# Reshaping a nanobody's grip on ThiS

The surface this nanobody covered on ThiS, a sulfur carrier protein from Shewanella, was a stretch of β-sheet and its adjoining loops, with a hydrophobic patch bordered by polar and charged side chains. All structures and binding effects here were computed, not measured, and may be mistaken.

The target sequence: MINIFINDEIEQVELETCLYNVLEAYASKKGIKLAAIAVAVNGSVVPRATWQQTQCQANDKLELFSVVAGG

The starting nanobody: QVQLVESGGGLVQPGGSLRLSCAASGFTFSNYVEGWFRQDPGKEREFVAALWSAGDSTAYADSVKGRFTISRDNAKNTLYLQMNNPKPEDTAVYYCARRPLDRDGGGSGGKMYWGQGTQVTVSS

Computed backbone of the complex, before any changes:
């Protein structure tokens, strides 16, 4: 397990988890569609086409732009 | 007071163009992501385009990539969505949104700020 940050909230994910799986789990948890999410990792936008090939690293800062998160 | 105000919506023909504007005022944080969402009646809002203030990185929904362009004018604190070659499925209420990226940069803790929406209708 490694720690990552999603919009400054700490999340634990399995080592070597791809970005797609992280985002899919988050979207399911928040009740939003995966298509409704844009993401930057450590300040760099990650294109949707590469989410399955992008592995999360410990302490990665994911900045999501989605309809969730209170508003 | 914090405010986002959309304008520029209206009726457009398929294959034409339309530019939406979002004037922002009252924000005190300097590191944010801003962008556009859209919503059909009875459906969830969906992501259209986003722009990160640091580095000017952009992201687009697959359905609009290559047709829509997001940009901003820092002097006017205004965000734009240039809608080229719109299709009937682009018909929606378009919402401007902004999200602070630092918890200290406005005290909002990751809240989304929304405009009131502007209607775009694409018809022949």

Residues are numbered sequentially along each chain, without an antibody numbering scheme. At the start, nanobody V33, F37, F47, A50, A97, R99 and M112 surrounded target F65. Nanobody W52 lay across target A38, V39, A40 and V45, while in CDR3, L101 met target E63 and D102 formed a salt bridge with target K61.

A script chose the substitutions, all in the nanobody. Each variant was built on the working design, the best so far, and compared with it.

## CDR2 and CDR3 around the hydrophobic patch

G55→K + L101→F improved predicted binding. In CDR2, where glycine had made no lasting contact, lysine hydrogen-bonded to the backbone of target N42 and rested on G43. In CDR3, phenylalanine kept leucine's contact with target E63 and also reached N7. Nanobody W52 gained a hydrogen bond to the E63 backbone, and framework E44 a salt bridge to target K33. Either substitution could have been responsible, and both entered the working design.

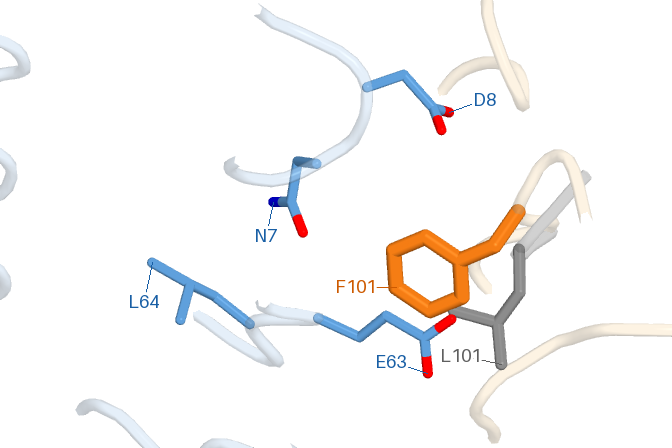
L101→F beside target N7, D8 and E63, with the old side chain gray, the new one orange and target residues blue. In every panel, a dashed line is a polar contact in that particular model; the text counts only contacts that most of the models share.

F29→S + P100→A + D104→S + S108→K was predicted to stabilize the complex, and all four were kept. Positions 29 and 100 had no steady target contact before or after. Position 104 lost a faint contact with target K61, K108 brushed target N7, D8 and E9, and nanobody R99 gained a hydrogen bond to the target L64 backbone. Removing negative charge and adding positive may have suited this acidic edge.

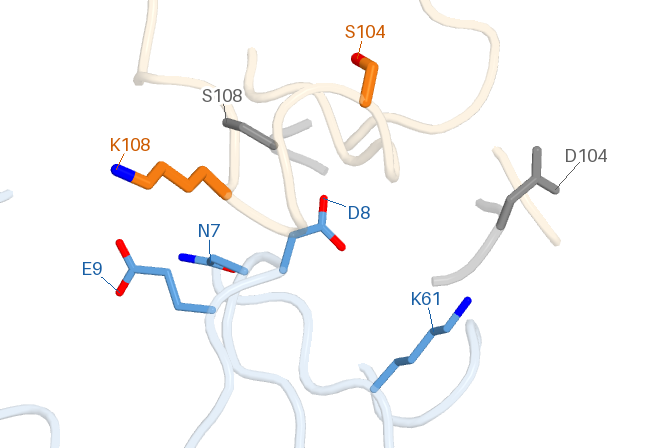
S108→K and D104→S with target N7, D8, E9 and K61.

With S57→Q + T58→Q + A97→F + F101→M, predicted binding was greatly reduced, and the model could not place the nanobody reliably. S57 had hydrogen-bonded to the backbone of target V45, T58 had grazed that residue, A97 had touched F65, and F101 had spanned N7 and E63. Crowding around F65 is one possible cause.

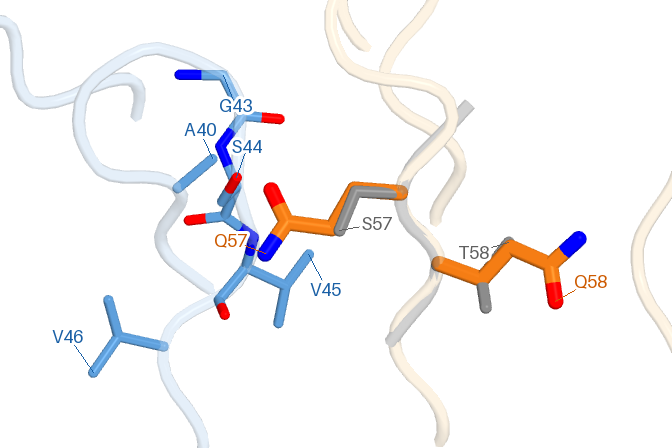
S57→Q and T58→Q laid onto the earlier pose, near target S44 and V45.

## CDR3 along the acidic edge

F101→W reduced predicted binding. Tryptophan still touched target E63 but no longer N7, and nanobody N31 and W52 lost their hydrogen bonds to E63. The larger ring apparently fitted less well, so phenylalanine stayed.

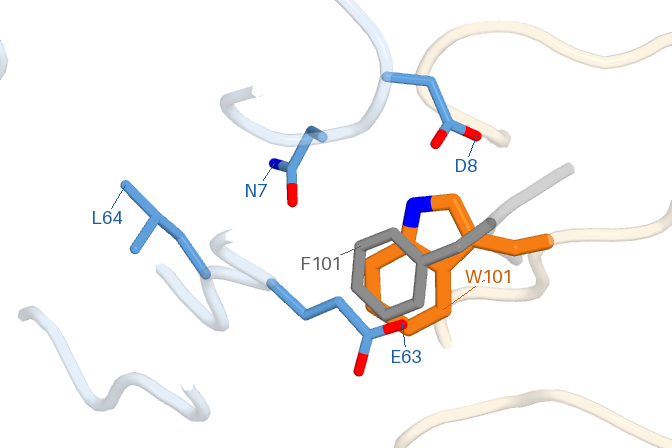
F101→W with target N7, D8, E63 and L64.

K55→D + F101→L + K108→Y was predicted to destabilize the complex severely, leaving no trustworthy pose. It removed the lysine bonded to target N42, the ring against N7 and the lysine near D8 and E9. The shift toward negative charge may have contributed, though the effects cannot be separated.

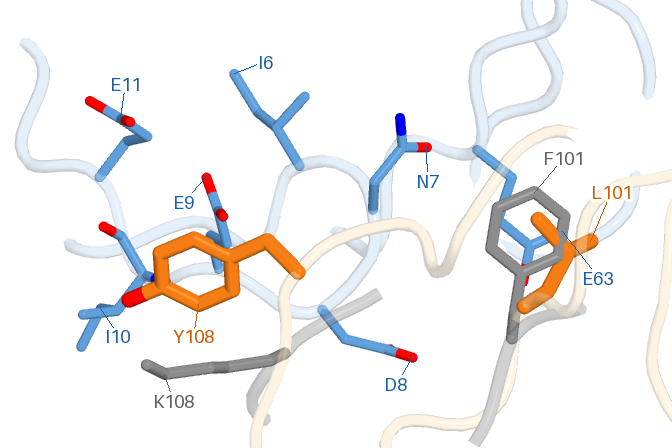
F101→L and K108→Y laid onto the earlier pose, near target N7, D8, E9 and E63.

G35→Y + G107→L + G109→T also sharply reduced predicted binding, and no dependable arrangement emerged. G35 in CDR1 had grazed target F65, while G107 and G109 had made backbone-to-backbone hydrogen bonds with target E9 and N7, respectively. Glycine permits close approaches and unusual backbone angles, which bulkier residues may have prevented.

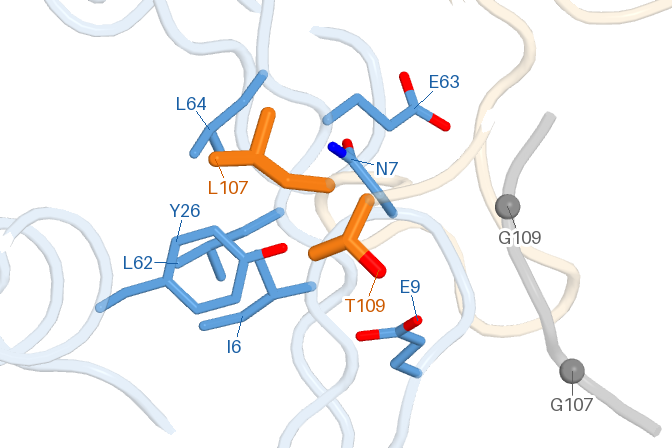
G107→L and G109→T laid onto the earlier pose, near target N7, E9 and E63.

On its own, D102→R greatly improved predicted binding. The aspartate's backbone had already hydrogen-bonded to target D8. Arginine kept that bond, added one from its backbone to target K61 and lay against D8. Nanobody G106 also bonded to the D8 backbone, although R99 let go of target L64. Replacing a negative charge beside D8 with a positive one plausibly relieved repulsion and let the loop settle. R102 joined the working design.

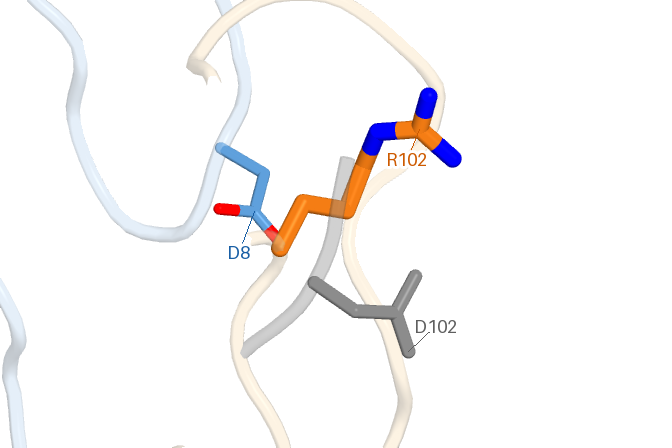
D102→R beside target D8.

Predicted binding was much reduced by N31→D + G105→N + G109→S. In CDR1, aspartate put a negative charge near target E63, which asparagine had lightly touched. Position 105 lost faint contacts with target F5, D8 and K61, and position 109 with E9. The backbone bonds from nanobody R102 to K61 and from G106 to D8 disappeared too. Repulsion and a disturbed loop could both have played a part.

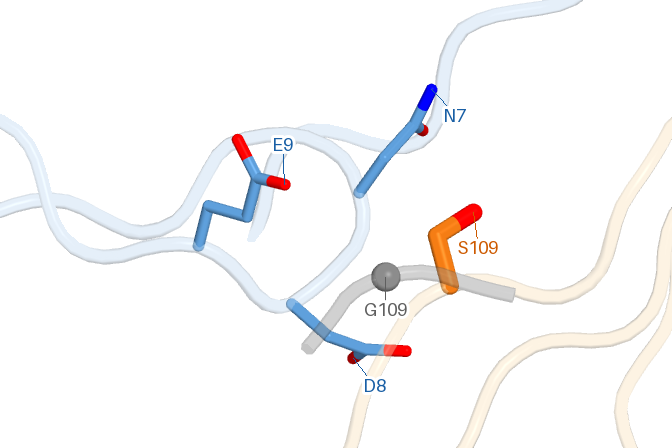
G109→S with target N7, D8 and E9.

A100→S + S104→Q + G106→H improved predicted binding and became the working design. Position 100 still only skimmed target D8, and position 104 lost its slight touch on K61. Histidine gave up glycine's backbone bond with D8 but rested against target F5, a reasonable partner for its ring. Nanobody G107 took over the D8 bond, and the G109 backbone bonded to target E9. The gain belongs to the three together.

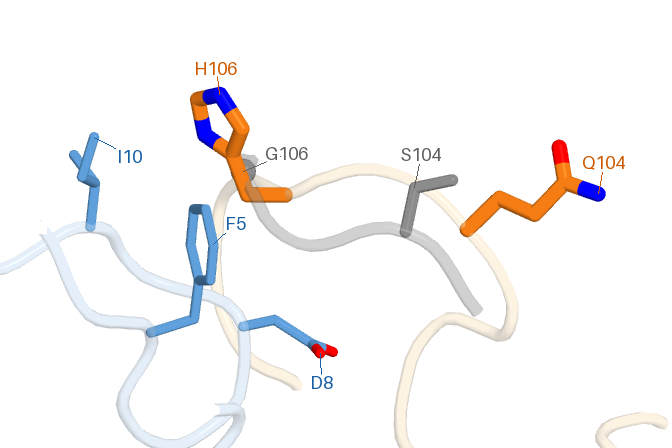
G106→H and S104→Q with target F5, D8 and I10.

## Contacts at the rim of the site

In CDR2, S57→H was predicted to destabilize the complex. Histidine preserved serine's contacts with target S44 and V45, including the hydrogen bond to the V45 backbone. Nanobody K55 gained a bond to S44, while A59 lost contact with V45. These small shifts do not clearly explain the result.

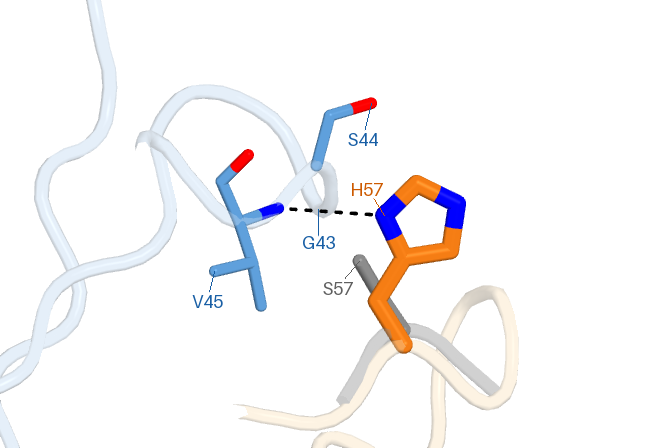
S57→H beside target G43, S44 and V45.

Predicted binding was likewise reduced by G107→H. Glycine's backbone bond with target D8 gave way to glancing contacts with D8 and E9, and nanobody H106 came off target F5. The loop seemed to need glycine here to lie close to the target.

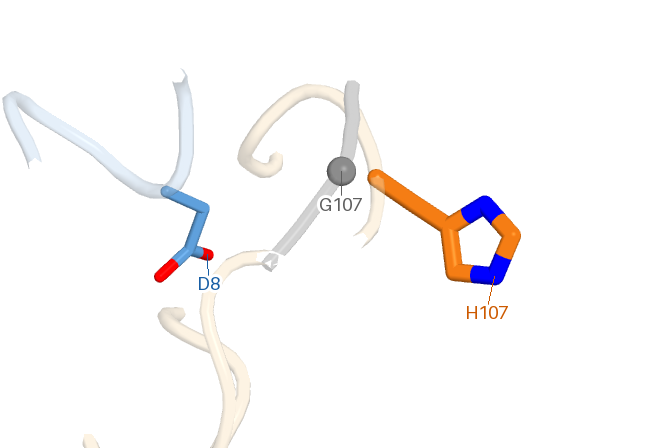
G107→H beside target D8.

F101→I brought a steep reduction in predicted binding. Like tryptophan, isoleucine kept target E63 but lost N7, and nanobody N31 and W52 lost their hydrogen bonds to E63. New bonds from nanobody K55 to target S44 and from R99 to the L64 backbone did not compensate. Phenylalanine's particular shape, beyond its hydrophobicity, appeared to matter.

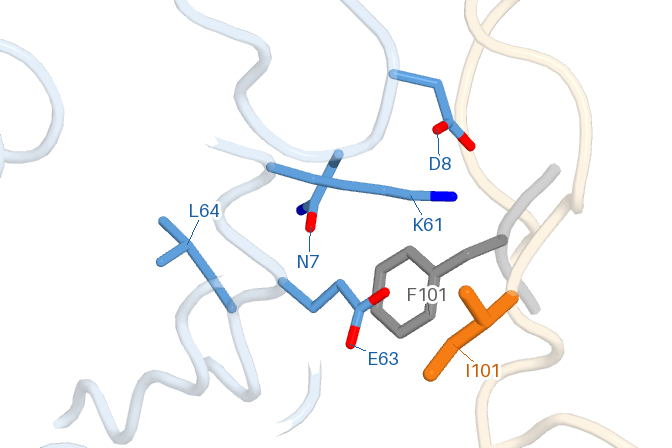
F101→I with target N7, K61, E63 and L64.

S57→K + K108→N was predicted to be strongly destabilizing, and the nanobody's position became uncertain. A long, charged side chain replaced the serine nestled against target S44 and V45, while the lysine grazing target E9 was removed. Either could have done the damage.

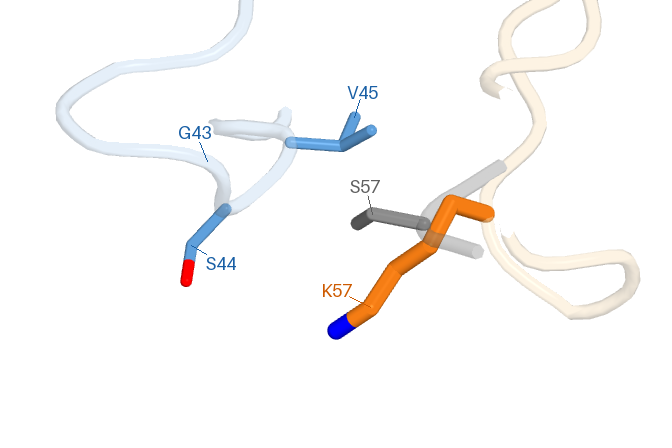
S57→K laid onto the earlier pose, near target G43, S44 and V45.

## The CDRs around target E63 and V45

With N31→A + R99→S + F101→L + G109→S, predicted binding was greatly reduced. Alanine could not make N31's hydrogen bond to target E63. Position 99 moved from target N7 to F65, leucine touched E63 without reaching N7, and position 109 traded its backbone bond to E9 for a bond to D8. Nanobody W52 also lost hold of E63, suggesting that the contacts around this glutamate depended on one another.

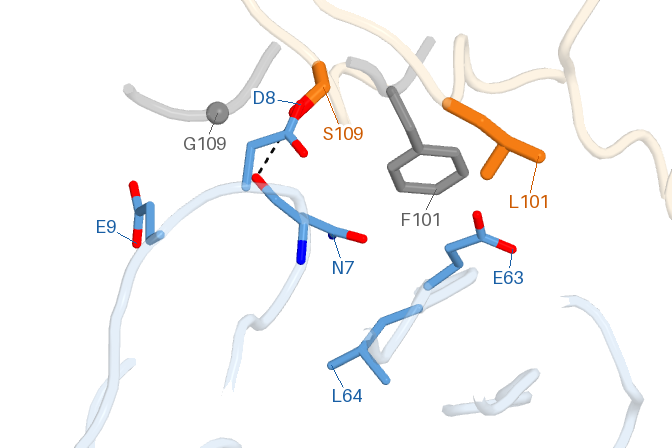
F101→L and G109→S with target N7, D8, E9 and E63.

W52→F + R99→E + G107→R heavily destabilized the predicted complex. Phenylalanine retained most of tryptophan's contacts but lost target F65 and, lacking a ring NH, the bond to the E63 backbone. E99 hydrogen-bonded to target N7 and touched F65, yet brought negative charge to an acidic area. R107 made no lasting contact, and nanobody R102 and H106 left target D8 and F5. Even near acidic residues, an added arginine was no guarantee of a gain.

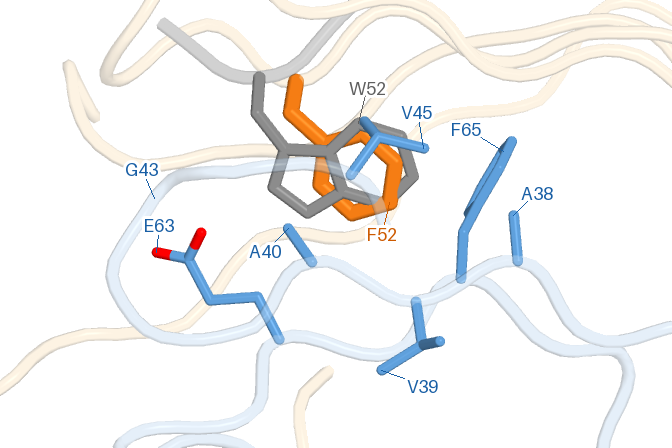
W52→F with target A38, V39, A40, V45, E63 and F65.

For K55→N + S57→A + F101→L, predicted binding was much reduced and no convincing pose remained. The variant shortened the side chain that had reached target N42, removed the hydroxyl beside V45 and dropped the ring between N7 and E63. Their individual costs are unknown.

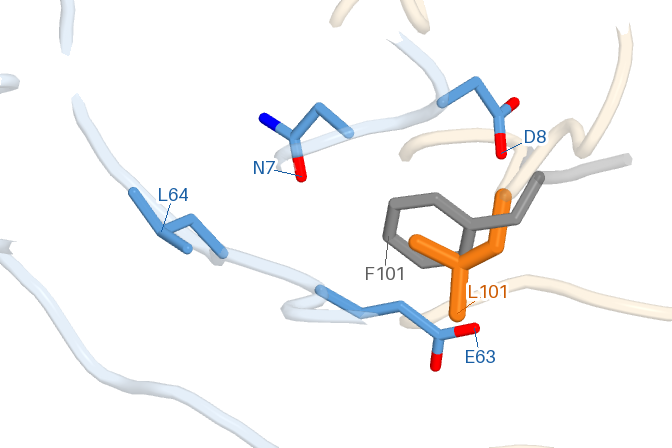
F101→L laid onto the earlier pose, near target N7, D8 and E63.

K55→R + S57→T + R98→S looked conservative in CDR2 but was predicted to destabilize the complex greatly. Arginine stayed on target G43 without lysine's bond to N42. Threonine only brushed G43 and V45, losing serine's bond to the V45 backbone. S98 grazed target F65, whereas R98 had made no steady contact and may have supported the loop internally. Nanobody W52 and G109 also lost their bonds to target E63 and E9.

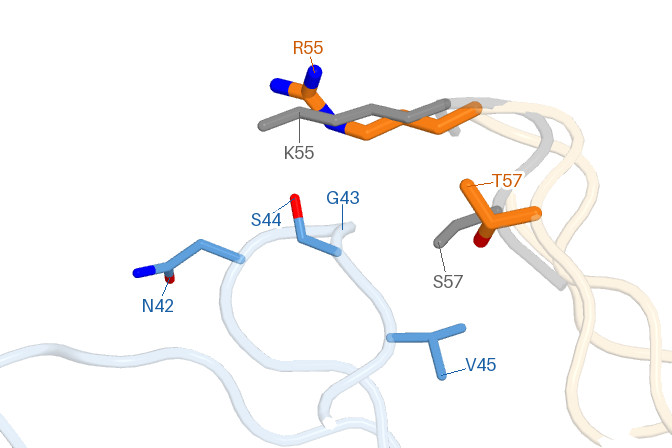
K55→R and S57→T with target N42, G43, S44 and V45.

## What the ThiS surface asks of a binder

The best design overall was the one completed by A100→S + S104→Q + G106→H. Relative to the start, it carried F29→S + G55→K + P100→S + L101→F + D102→R + D104→Q + G106→H + S108→K. Its predicted binding was greatly improved, and its interface was modelled with confidence.

The final nanobody: QVQLVESGGGLVQPGGSLRLSCAASGFTSSNYVEGWFRQDPGKEREFVAALWSAKDSTAYADSVKGRFTISRDNAKNTLYLQMNNPKPEDTAVYYCARRSFRRQGHGKGGKMYWGQGTQVTVSS

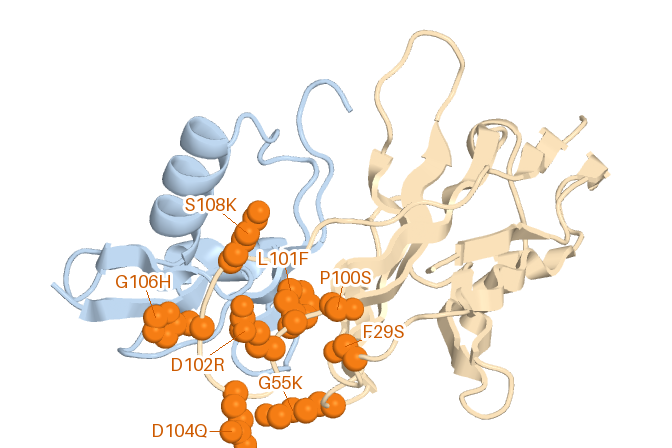
The whole final complex, with the target pale blue, the nanobody pale orange and side chains differing from the start as orange spheres.

The predictions favored designs that kept a hydrophobic cradle for target F65 and V67, built from nanobody V33, F37, F47, A50, A97, M112 and W114. Beside it, nanobody W52 covered target A38 to A40 and V45 and, with neutral N31, hydrogen-bonded to E63. In CDR2, K55 and a small S57 bonded to the target backbone at N42 and V45. Many of these positions were varied only in combination, or never.

The clearest preferences lay in CDR3: phenylalanine at 101 between target N7 and E63, arginine over aspartate at 102 beside D8, and glycine at 107 for backbone pairing with D8. H106 against target F5 and G109 beside E9 had less direct support. The predictions argued against adding negative charge near the acidic edge, enlarging position 57 or glycine 107, and treating other hydrophobic side chains as equivalents of F101.